Client: The target is a DUF3800 domain-containing protein: MQPYKYILLKPDYYTFTTIGGTEYHCYFYTSEEIFSDYPSLSKKVFGFNIGLKDNVSLQKGLDKRIAATVVTILKNFIDEKKNAVIYICDNSDGREKARYHKFSHWFRQYNDGSIIQLKGVVRAGGTNILNALLIHKENKYLNDFIEAYEILTGAYTKPDDDELQNILNDPEW

The starting minibinder is: MRRRRARRRFRLNIRRVLSSGRRVDIDIEYDGDELRVIVSSRDSLLERSIHKEVSFLAAALIARGYDPDEIERIVERFLRR

In silico complex, binder last:
């Protein structure tokens, strides 16, 4: 699937516009606090956001070019081999499981094998915050990141194939 | 371990003007089981970004046994970005 043309508006801040005219914003920001107990790693991990410029409605139907574009942006950011990215699923609207599975599936499908995805959950009582660490397989801190991430998070259970297909057909990102 | 966490309750309110000049109001409530985070801002993209980051950070700090004063200080440091 060919990604949309995207542009860099400012450092670590990307935009692209779909065929339907919807403008997406993708950006990275420093995210030191979760790894603060690991000072050799904390300055090398970045958060990631994707969203619409305004409160416009999402396009109806499936647009696989959006996923291809987002994964291409992520891959370009991570290719420095020293950065890691943490993807956090927003849970404000109850859609976090769907977003998490969709992102994980699209990322795996468009990833060329150079980026490792570690899936995790941060638990506070009965509240679960779904997240994933994305890291280049040749990152010199790879083993350090894996150890730290496994201490900071718990394992996550993969959905079955029927559930995954329903999630992938949902137009909400 | 879960009994201790179920009895730990707190509520924090954090109001800040970010370096961008935008105002944000964050309410963090933990009742020993449910963590609720409410973010109020004029910018809906900013709200979602802050909500997920603060929820993630607060949940991780609660899981590691930080007290509410420590959680507040760390969240405020994050907001200085």
């Amino acid at each position: 699937m060919q990604p949309y043309k995207y542009i860099l508006l400012k450092p670590d801040y990307y935009t692209f516009t779909t065929i339907g005219g919807t403008e997406y914003h993708c950006y990275f920001y420093t995210s030191e606090e979760i790894f603060s107990d690991y000072p050799s790693l904390s300055k090398k991990v970045f958060g990631f956001n994707i969203g619409l410029k305004d409160n416009v409605s999402l396009q109806k139907g499936l647009d696989k070019r959006i996923a291809a574009t987002v994964v291409t942006i992520l891959k370009n950011f991570i290719d420095e081999k020293k950065n890691a990215v943490i993807y956090i699923c927003d849970n404000s609207d109850g859609r976090e499981k769907a977003r998490y599975h969709k992102f994980s599936h699209w990322f795996r499908q468009y990833n060329d094998g150079s980026i490792i995805q570690l899936k995790g959950v941060v638990r506070a009582g009965g509240t679960n915050i779904l997240n994933a660490l994305l890291i280049h397989k040749e990152n010199k801190y790879l083993n350090d990141f894996i150890e730290a991430y496994e201490i900071l998070t718990g394992a996550y259970t993969k959905p079955d194939d029927d559930e995954l297909q329903n999630i992938l057909n949902d137009p909400e990102w | 371990m879960r009994r201790r966490r179920a009895r730990r309750r707190f509520r924090l309110n954090i109001r800040r003007v970010l370096s961008s000049g935008r105002r944000v109001d964050i309410d963090i409530e933990y009742d020993g089981d449910e963590l609720r985070v409410i973010v109020s801002s004029r910018d809906s993209l900013l709200e979602r970004s802050i909500h997920k980051e603060v929820s993630f950070l607060a949940a991780a700090l609660i899981a590691r046994g930080y007290d509410p004063d420590e959680i507040e200080r760390i969240v405020e440091r994050f907001l200085r970005r």

Consultant: All structures and binding outcomes here are computed predictions, not measurements.

Client: What do Tyr30Arg and Phe78Val do to the binder?

Consultant: Predicted affinity falls sharply. Tyr30, on a strand, rests against target Ala124 and hydrogen-bonds to the Gly125 backbone, while arginine finds no stable partner. Val78 still touches target Glu33, so losing the tyrosine is the likelier cause.

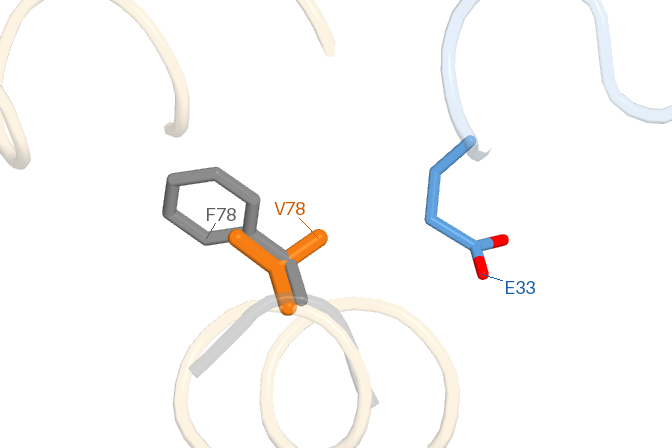
Phe78Val beside target Glu33, with the old side chain gray, the new one orange and the target blue. Throughout, dashed lines are the polar contacts of just the one model drawn; a bond that most other predictions lack is treated as absent in the text.

Client: And Phe56Ile with Leu57Lys?

Consultant: Predicted binding is greatly reduced. In the parent's first helix, Phe56 nestles among target Ile34, Ile86, Ile88, Val122, Ile129 and Asn131, and Leu57 meets target Glu33. The mutant cannot be placed reliably, perhaps because its hold on that largely hydrophobic patch is disturbed.

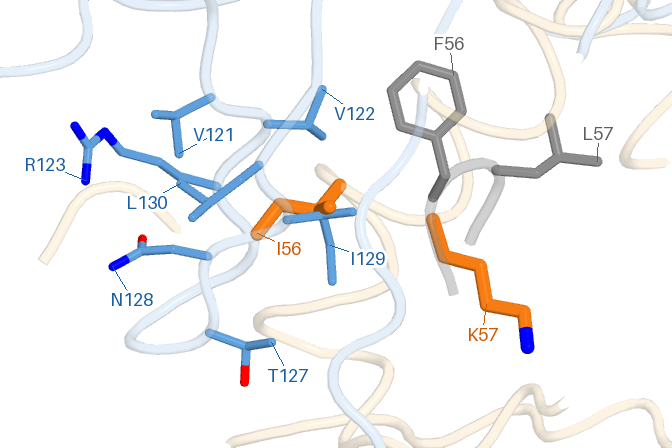
Phe56Ile and Leu57Lys overlaid on the parent's pose, near target Val122, Thr127 and Ile129.

Client: What about Leu35Ile and Phe56Ser?

Consultant: The pair is predicted to be strongly deleterious, again with no dependable binding geometry. Leu35 normally lies against target Thr127. Isoleucine is a conservative replacement, whereas small, polar serine probably cannot cover the patch that Phe56 occupies.

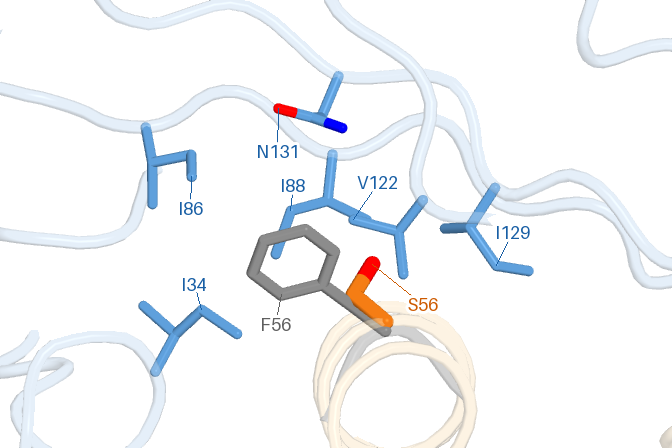
Phe56Ser overlaid on the parent's pose, among target Ile34, Ile88, Val122 and Ile129.

Client: How do Glu34Gln, Phe56Tyr and Leu57Phe fare?

Consultant: Predicted affinity falls. Both new rings keep their predecessors' partners, and Gln34 adds a hydrogen bond to target Thr127, but binder Ser49 and His51 lose theirs to target Asn49 and Asp90. Burying tyrosine's hydroxyl among hydrophobic residues may also be costly.

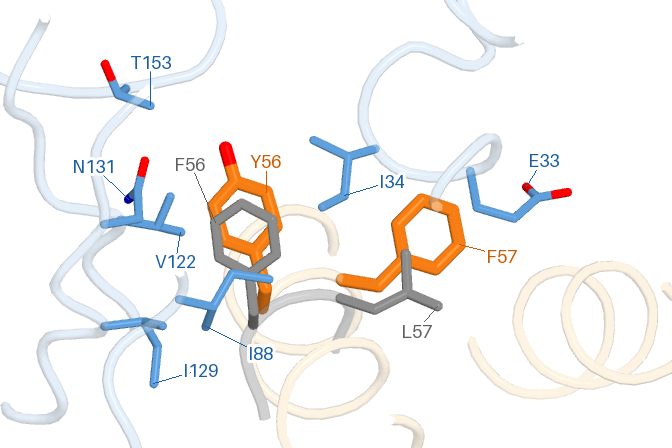
Phe56Tyr and Leu57Phe near target Glu33, Ile34, Ile88 and Val122.

Client: What happens with Ala60Lys and Leu61Tyr?

Consultant: Predicted binding is improved, and this mutant becomes the parent. Ala60 simply touches target Ile34; lysine hydrogen-bonds to that residue's backbone and reaches target Leu152. Its long hydrocarbon stem and charged tip plausibly suit this mixed surface. Tyr61 only grazes target Ser36 and Asp37, though its contribution cannot be separated.

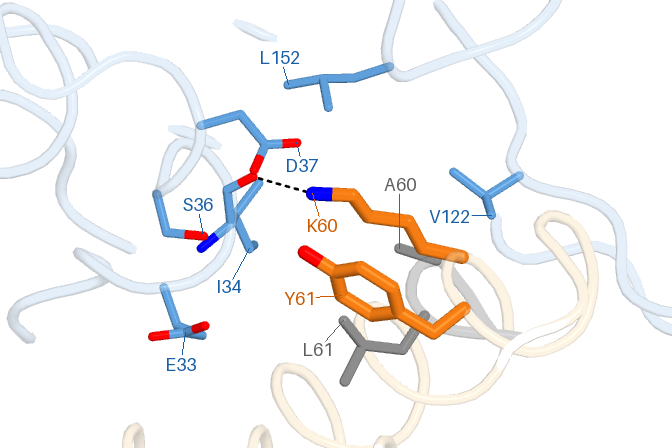
Ala60Lys and Leu61Tyr with target Ile34, Ser36, Asp37 and Leu152.

Client: And Glu53Lys, Tyr61Phe and Ile62Asn?

Consultant: There is a large fall in predicted affinity. Glu53 hydrogen-bonds to target Tyr29 and Ser31, whereas lysine, unable to accept such bonds, merely leans on Tyr29. Polar Asn62 nearly loses isoleucine's contact with target Ala124, and Phe61 stays peripheral. Both losses may matter.

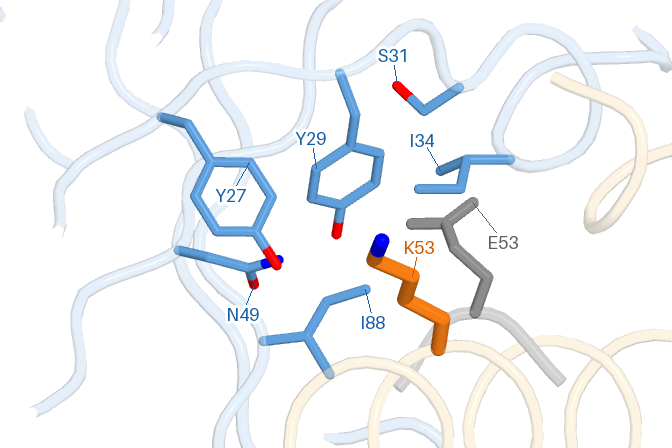
Glu53Lys near target Tyr29, Ser31 and Ile34.

Client: What of Glu53Gln with Phe56Leu?

Consultant: Predicted binding is essentially unchanged, so the parent stays. Glutamine keeps the hydrogen bond to target Ser31, and leucine retains the ring's partners except target Ile86. Apparently neither a charge at binder position 53 nor an aromatic ring at 56 is essential.

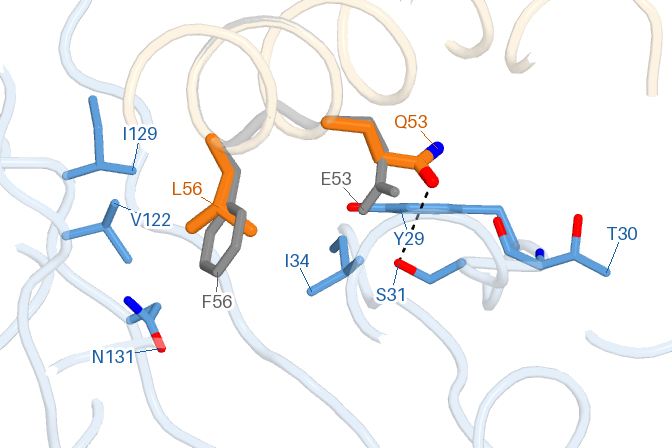
Phe56Leu and Glu53Gln with target Tyr29, Ser31, Ile34 and Val122.

Client: How about Tyr30Gln, Ser44His and Glu53Arg?

Consultant: They are predicted to be deleterious. Arg53 gains a salt bridge to target Glu33 but gives up the hydrogen bonds to Tyr29 and Ser31. Gln30 lets go of target Ala124 and Gly125, and His44 of target Asn55. The new charge pair seems insufficient compensation.

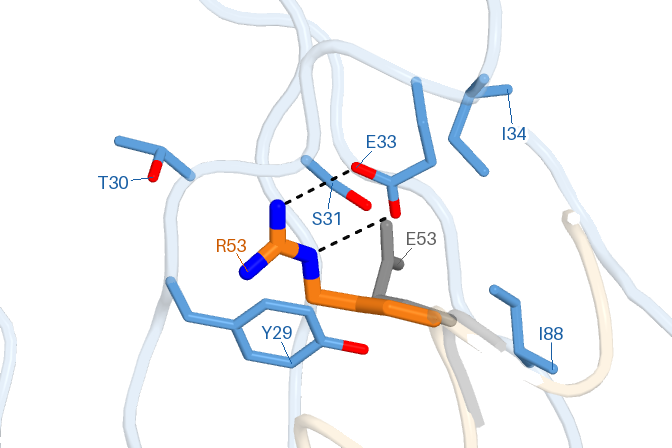
Glu53Arg beside target Tyr29, Ser31 and Glu33.

Client: What comes of Lys52Gly, Phe78Arg and Arg81Gln?

Consultant: Predicted affinity rises, and all three are carried forward. Glycine surrenders lysine's hydrogen bonds to target Asn49 and Ile88, but neighboring binder His51 gains one to target Asp90, perhaps because it has more room. Arg78 keeps contact with target Glu33, now offering a complementary charge, and Gln81 hydrogen-bonds to that same glutamate. No single replacement can take the credit.

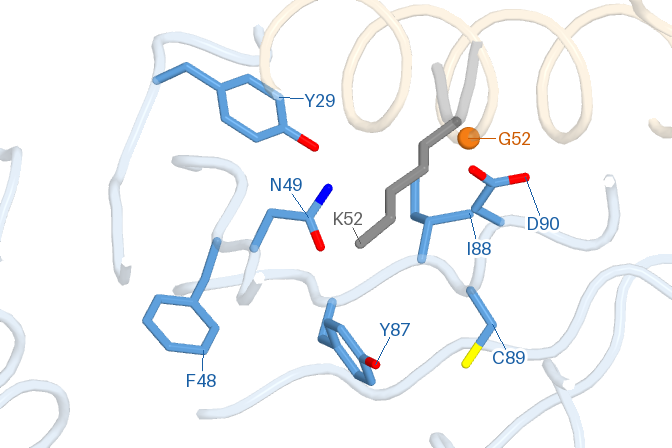
Lys52Gly near target Asn49, Ile88 and Asp90.

Client: And Phe56Trp with Arg77Glu?

Consultant: Predicted binding is reduced. Tryptophan keeps phenylalanine's contacts and adds target Leu152, but Glu77 loses arginine's salt bridge to target Glu33. Charge repulsion, the bulkier ring or both could be responsible.

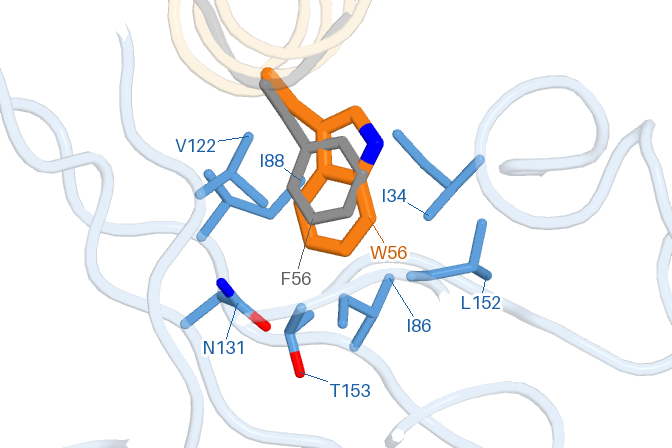
Phe56Trp among target Ile34, Ile88, Val122 and Leu152.

Client: What about Leu35Val, Leu45Asn and Ile62Leu?

Consultant: The set is predicted to be neutral and is not kept. Val35 preserves the backbone hydrogen bond to target Thr127. Asn45 swaps leucine's nonpolar contacts with target Tyr13 and His25 for hydrogen bonds, suggesting that these polar rings accept either chemistry. Leu62 only brushes target Ala124.

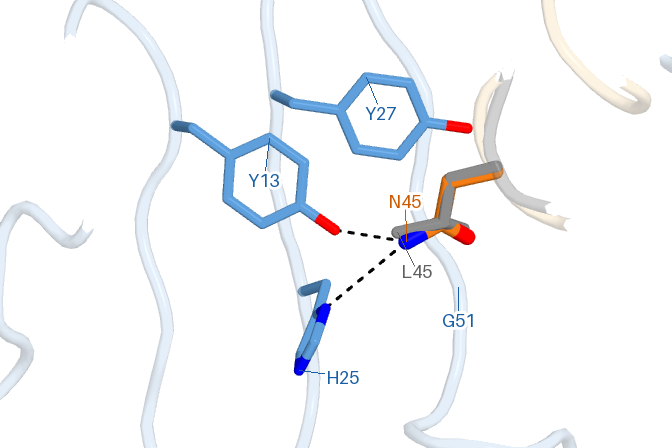
Leu45Asn with target Tyr13, His25 and Tyr27.

Client: How do Asp33Ser, Leu35Glu and Ile74Lys turn out?

Consultant: Predicted affinity falls steeply. In the parent, Asp33 and Leu35 make backbone hydrogen bonds to target Gly126 and Thr127. Now binder Glu35 and Val37 take those roles, suggesting an unfavorable slip in strand alignment. Lys74 also largely loses isoleucine's contact with target Glu33, despite its opposite charge.

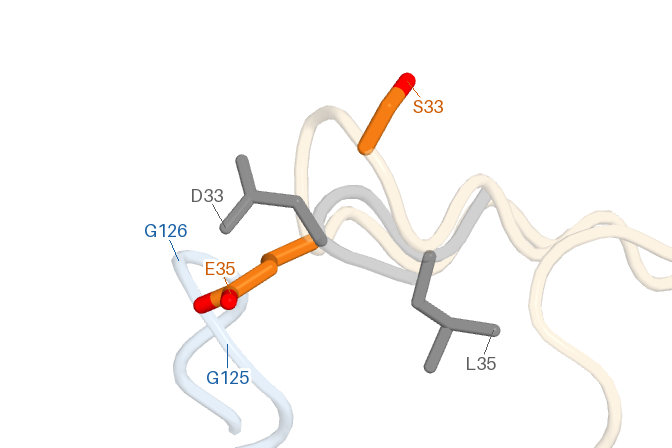
Leu35Glu and Asp33Ser near target Gly125 and Gly126, with the parent overlaid on the new pose.

Client: And Leu35Phe, Ser49Ala and Tyr61Asn?

Consultant: Predicted binding is reduced, though the local contacts hardly explain why. Phe35 still holds target Thr127, Ala49 still meets target Tyr27 and Tyr29, and Asn61 loses only marginal contacts. Elsewhere, the parent's salt bridge from Lys60 to target Asp37 disappears, which may contribute.

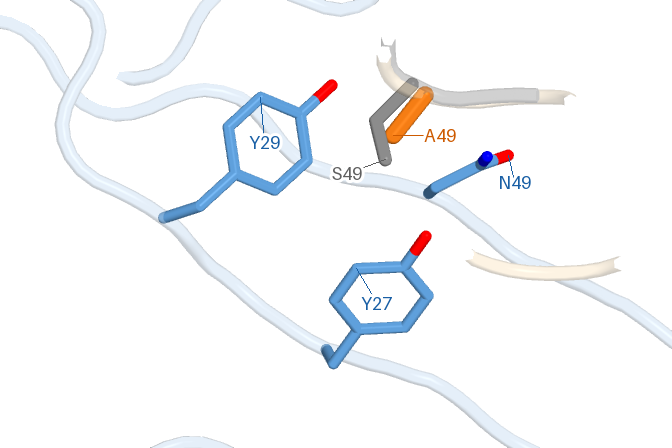
Ser49Ala beside target Tyr27, Tyr29 and Asn49.

Client: What do Ser55Val and Lys60Met do?

Consultant: This mutant's predicted affinity falls. Valine touches target Ile129 as serine does. Methionine keeps lysine's contact with target Leu152 but cannot form its salt bridge to Asp37, suggesting that charge matters here as well as length.

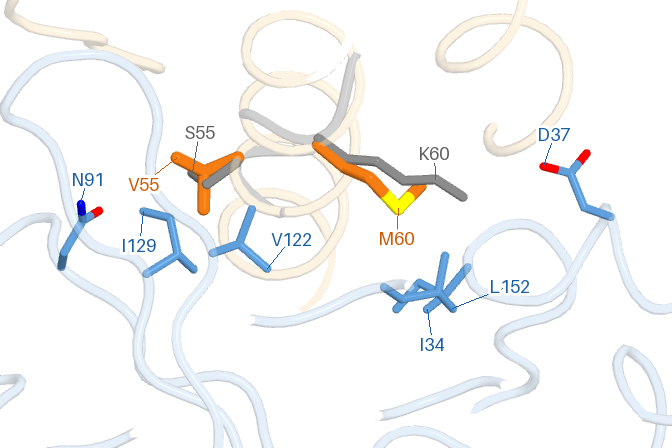
Lys60Met and Ser55Val with target Asp37, Ile129 and Leu152.

Client: How about Ser41Val and Leu45Pro?

Consultant: Predicted binding is about the same, and the parent is retained. Binder position 41 has no lasting target contact either way. Proline covers less of the aromatic patch than leucine, but keeps target Tyr13 and the backbone hydrogen bond to Tyr27, which may suffice.

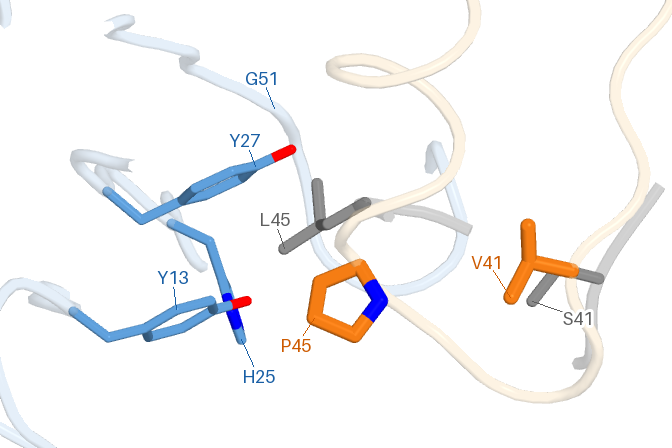
Leu45Pro and Ser41Val, shown with target Tyr13, His25 and Tyr27.

Client: And Glu53Trp with Leu57Tyr?

Consultant: These replacements are predicted to be deleterious. Trp53 stays against target Tyr29 but loses the hydrogen bond to Ser31, and both new residues lose contact with target Ile34. Binder Lys60 also parts from target Asp37, so the larger rings may unsettle the helix's fit.

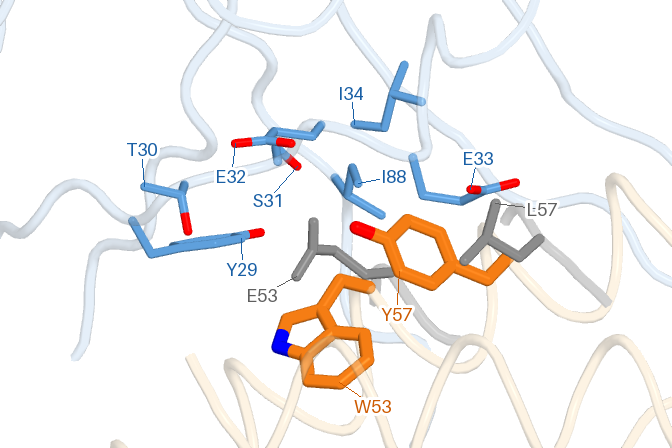
Glu53Trp and Leu57Tyr near target Tyr29, Ser31, Glu33 and Ile34.

Client: Which design is best overall?

Consultant: The one carrying Lys52Gly, Ala60Lys, Leu61Tyr, Phe78Arg and Arg81Gln, whose predicted binding is greatly improved over the start: MRRRRARRRFRLNIRRVLSSGRRVDIDIEYDGDELRVIVSSRDSLLERSIHGEVSFLAAKYIARGYDPDEIERIVERRLRQ

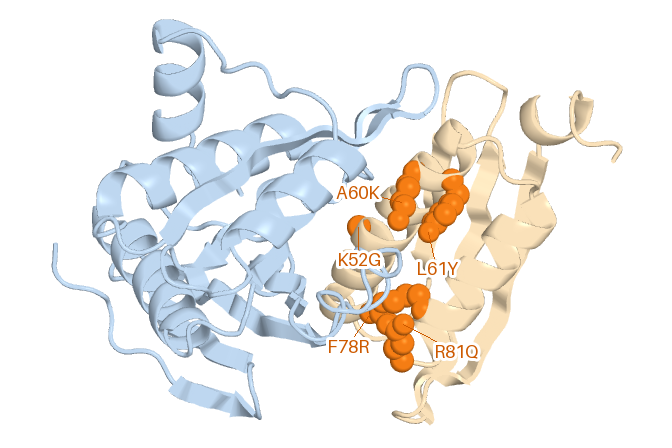
The final complex, with the target pale blue, the binder pale orange and side chains that differ from the start as orange spheres.

Client: So what does this target want from a binder?

Consultant: Along the binder's first helix, the predictions favor phenylalanine or leucine at 56, against target Ile34, Ile88 and Val122; glutamate or glutamine at 53, bonding to target Ser31; and lysine at 60, spanning target Leu152 and Asp37. They also favor Gly52, Arg78 and Gln81 as a set, with binder His51 engaging target Asp90 and positive or polar groups surrounding target Glu33. Binder Tyr30, Asp33 and an aliphatic residue at 35 hold the target's Ala124 to Thr127 stretch, while binder position 45 is permissive.

Because the replacements come in groups, the warnings are inferences. In the binder, the predictions argue against a small polar residue at 56, positive or bulky residues at 53, removing Tyr30 or the charge at 60, an acid at 77, and anything that shifts the strand pairing.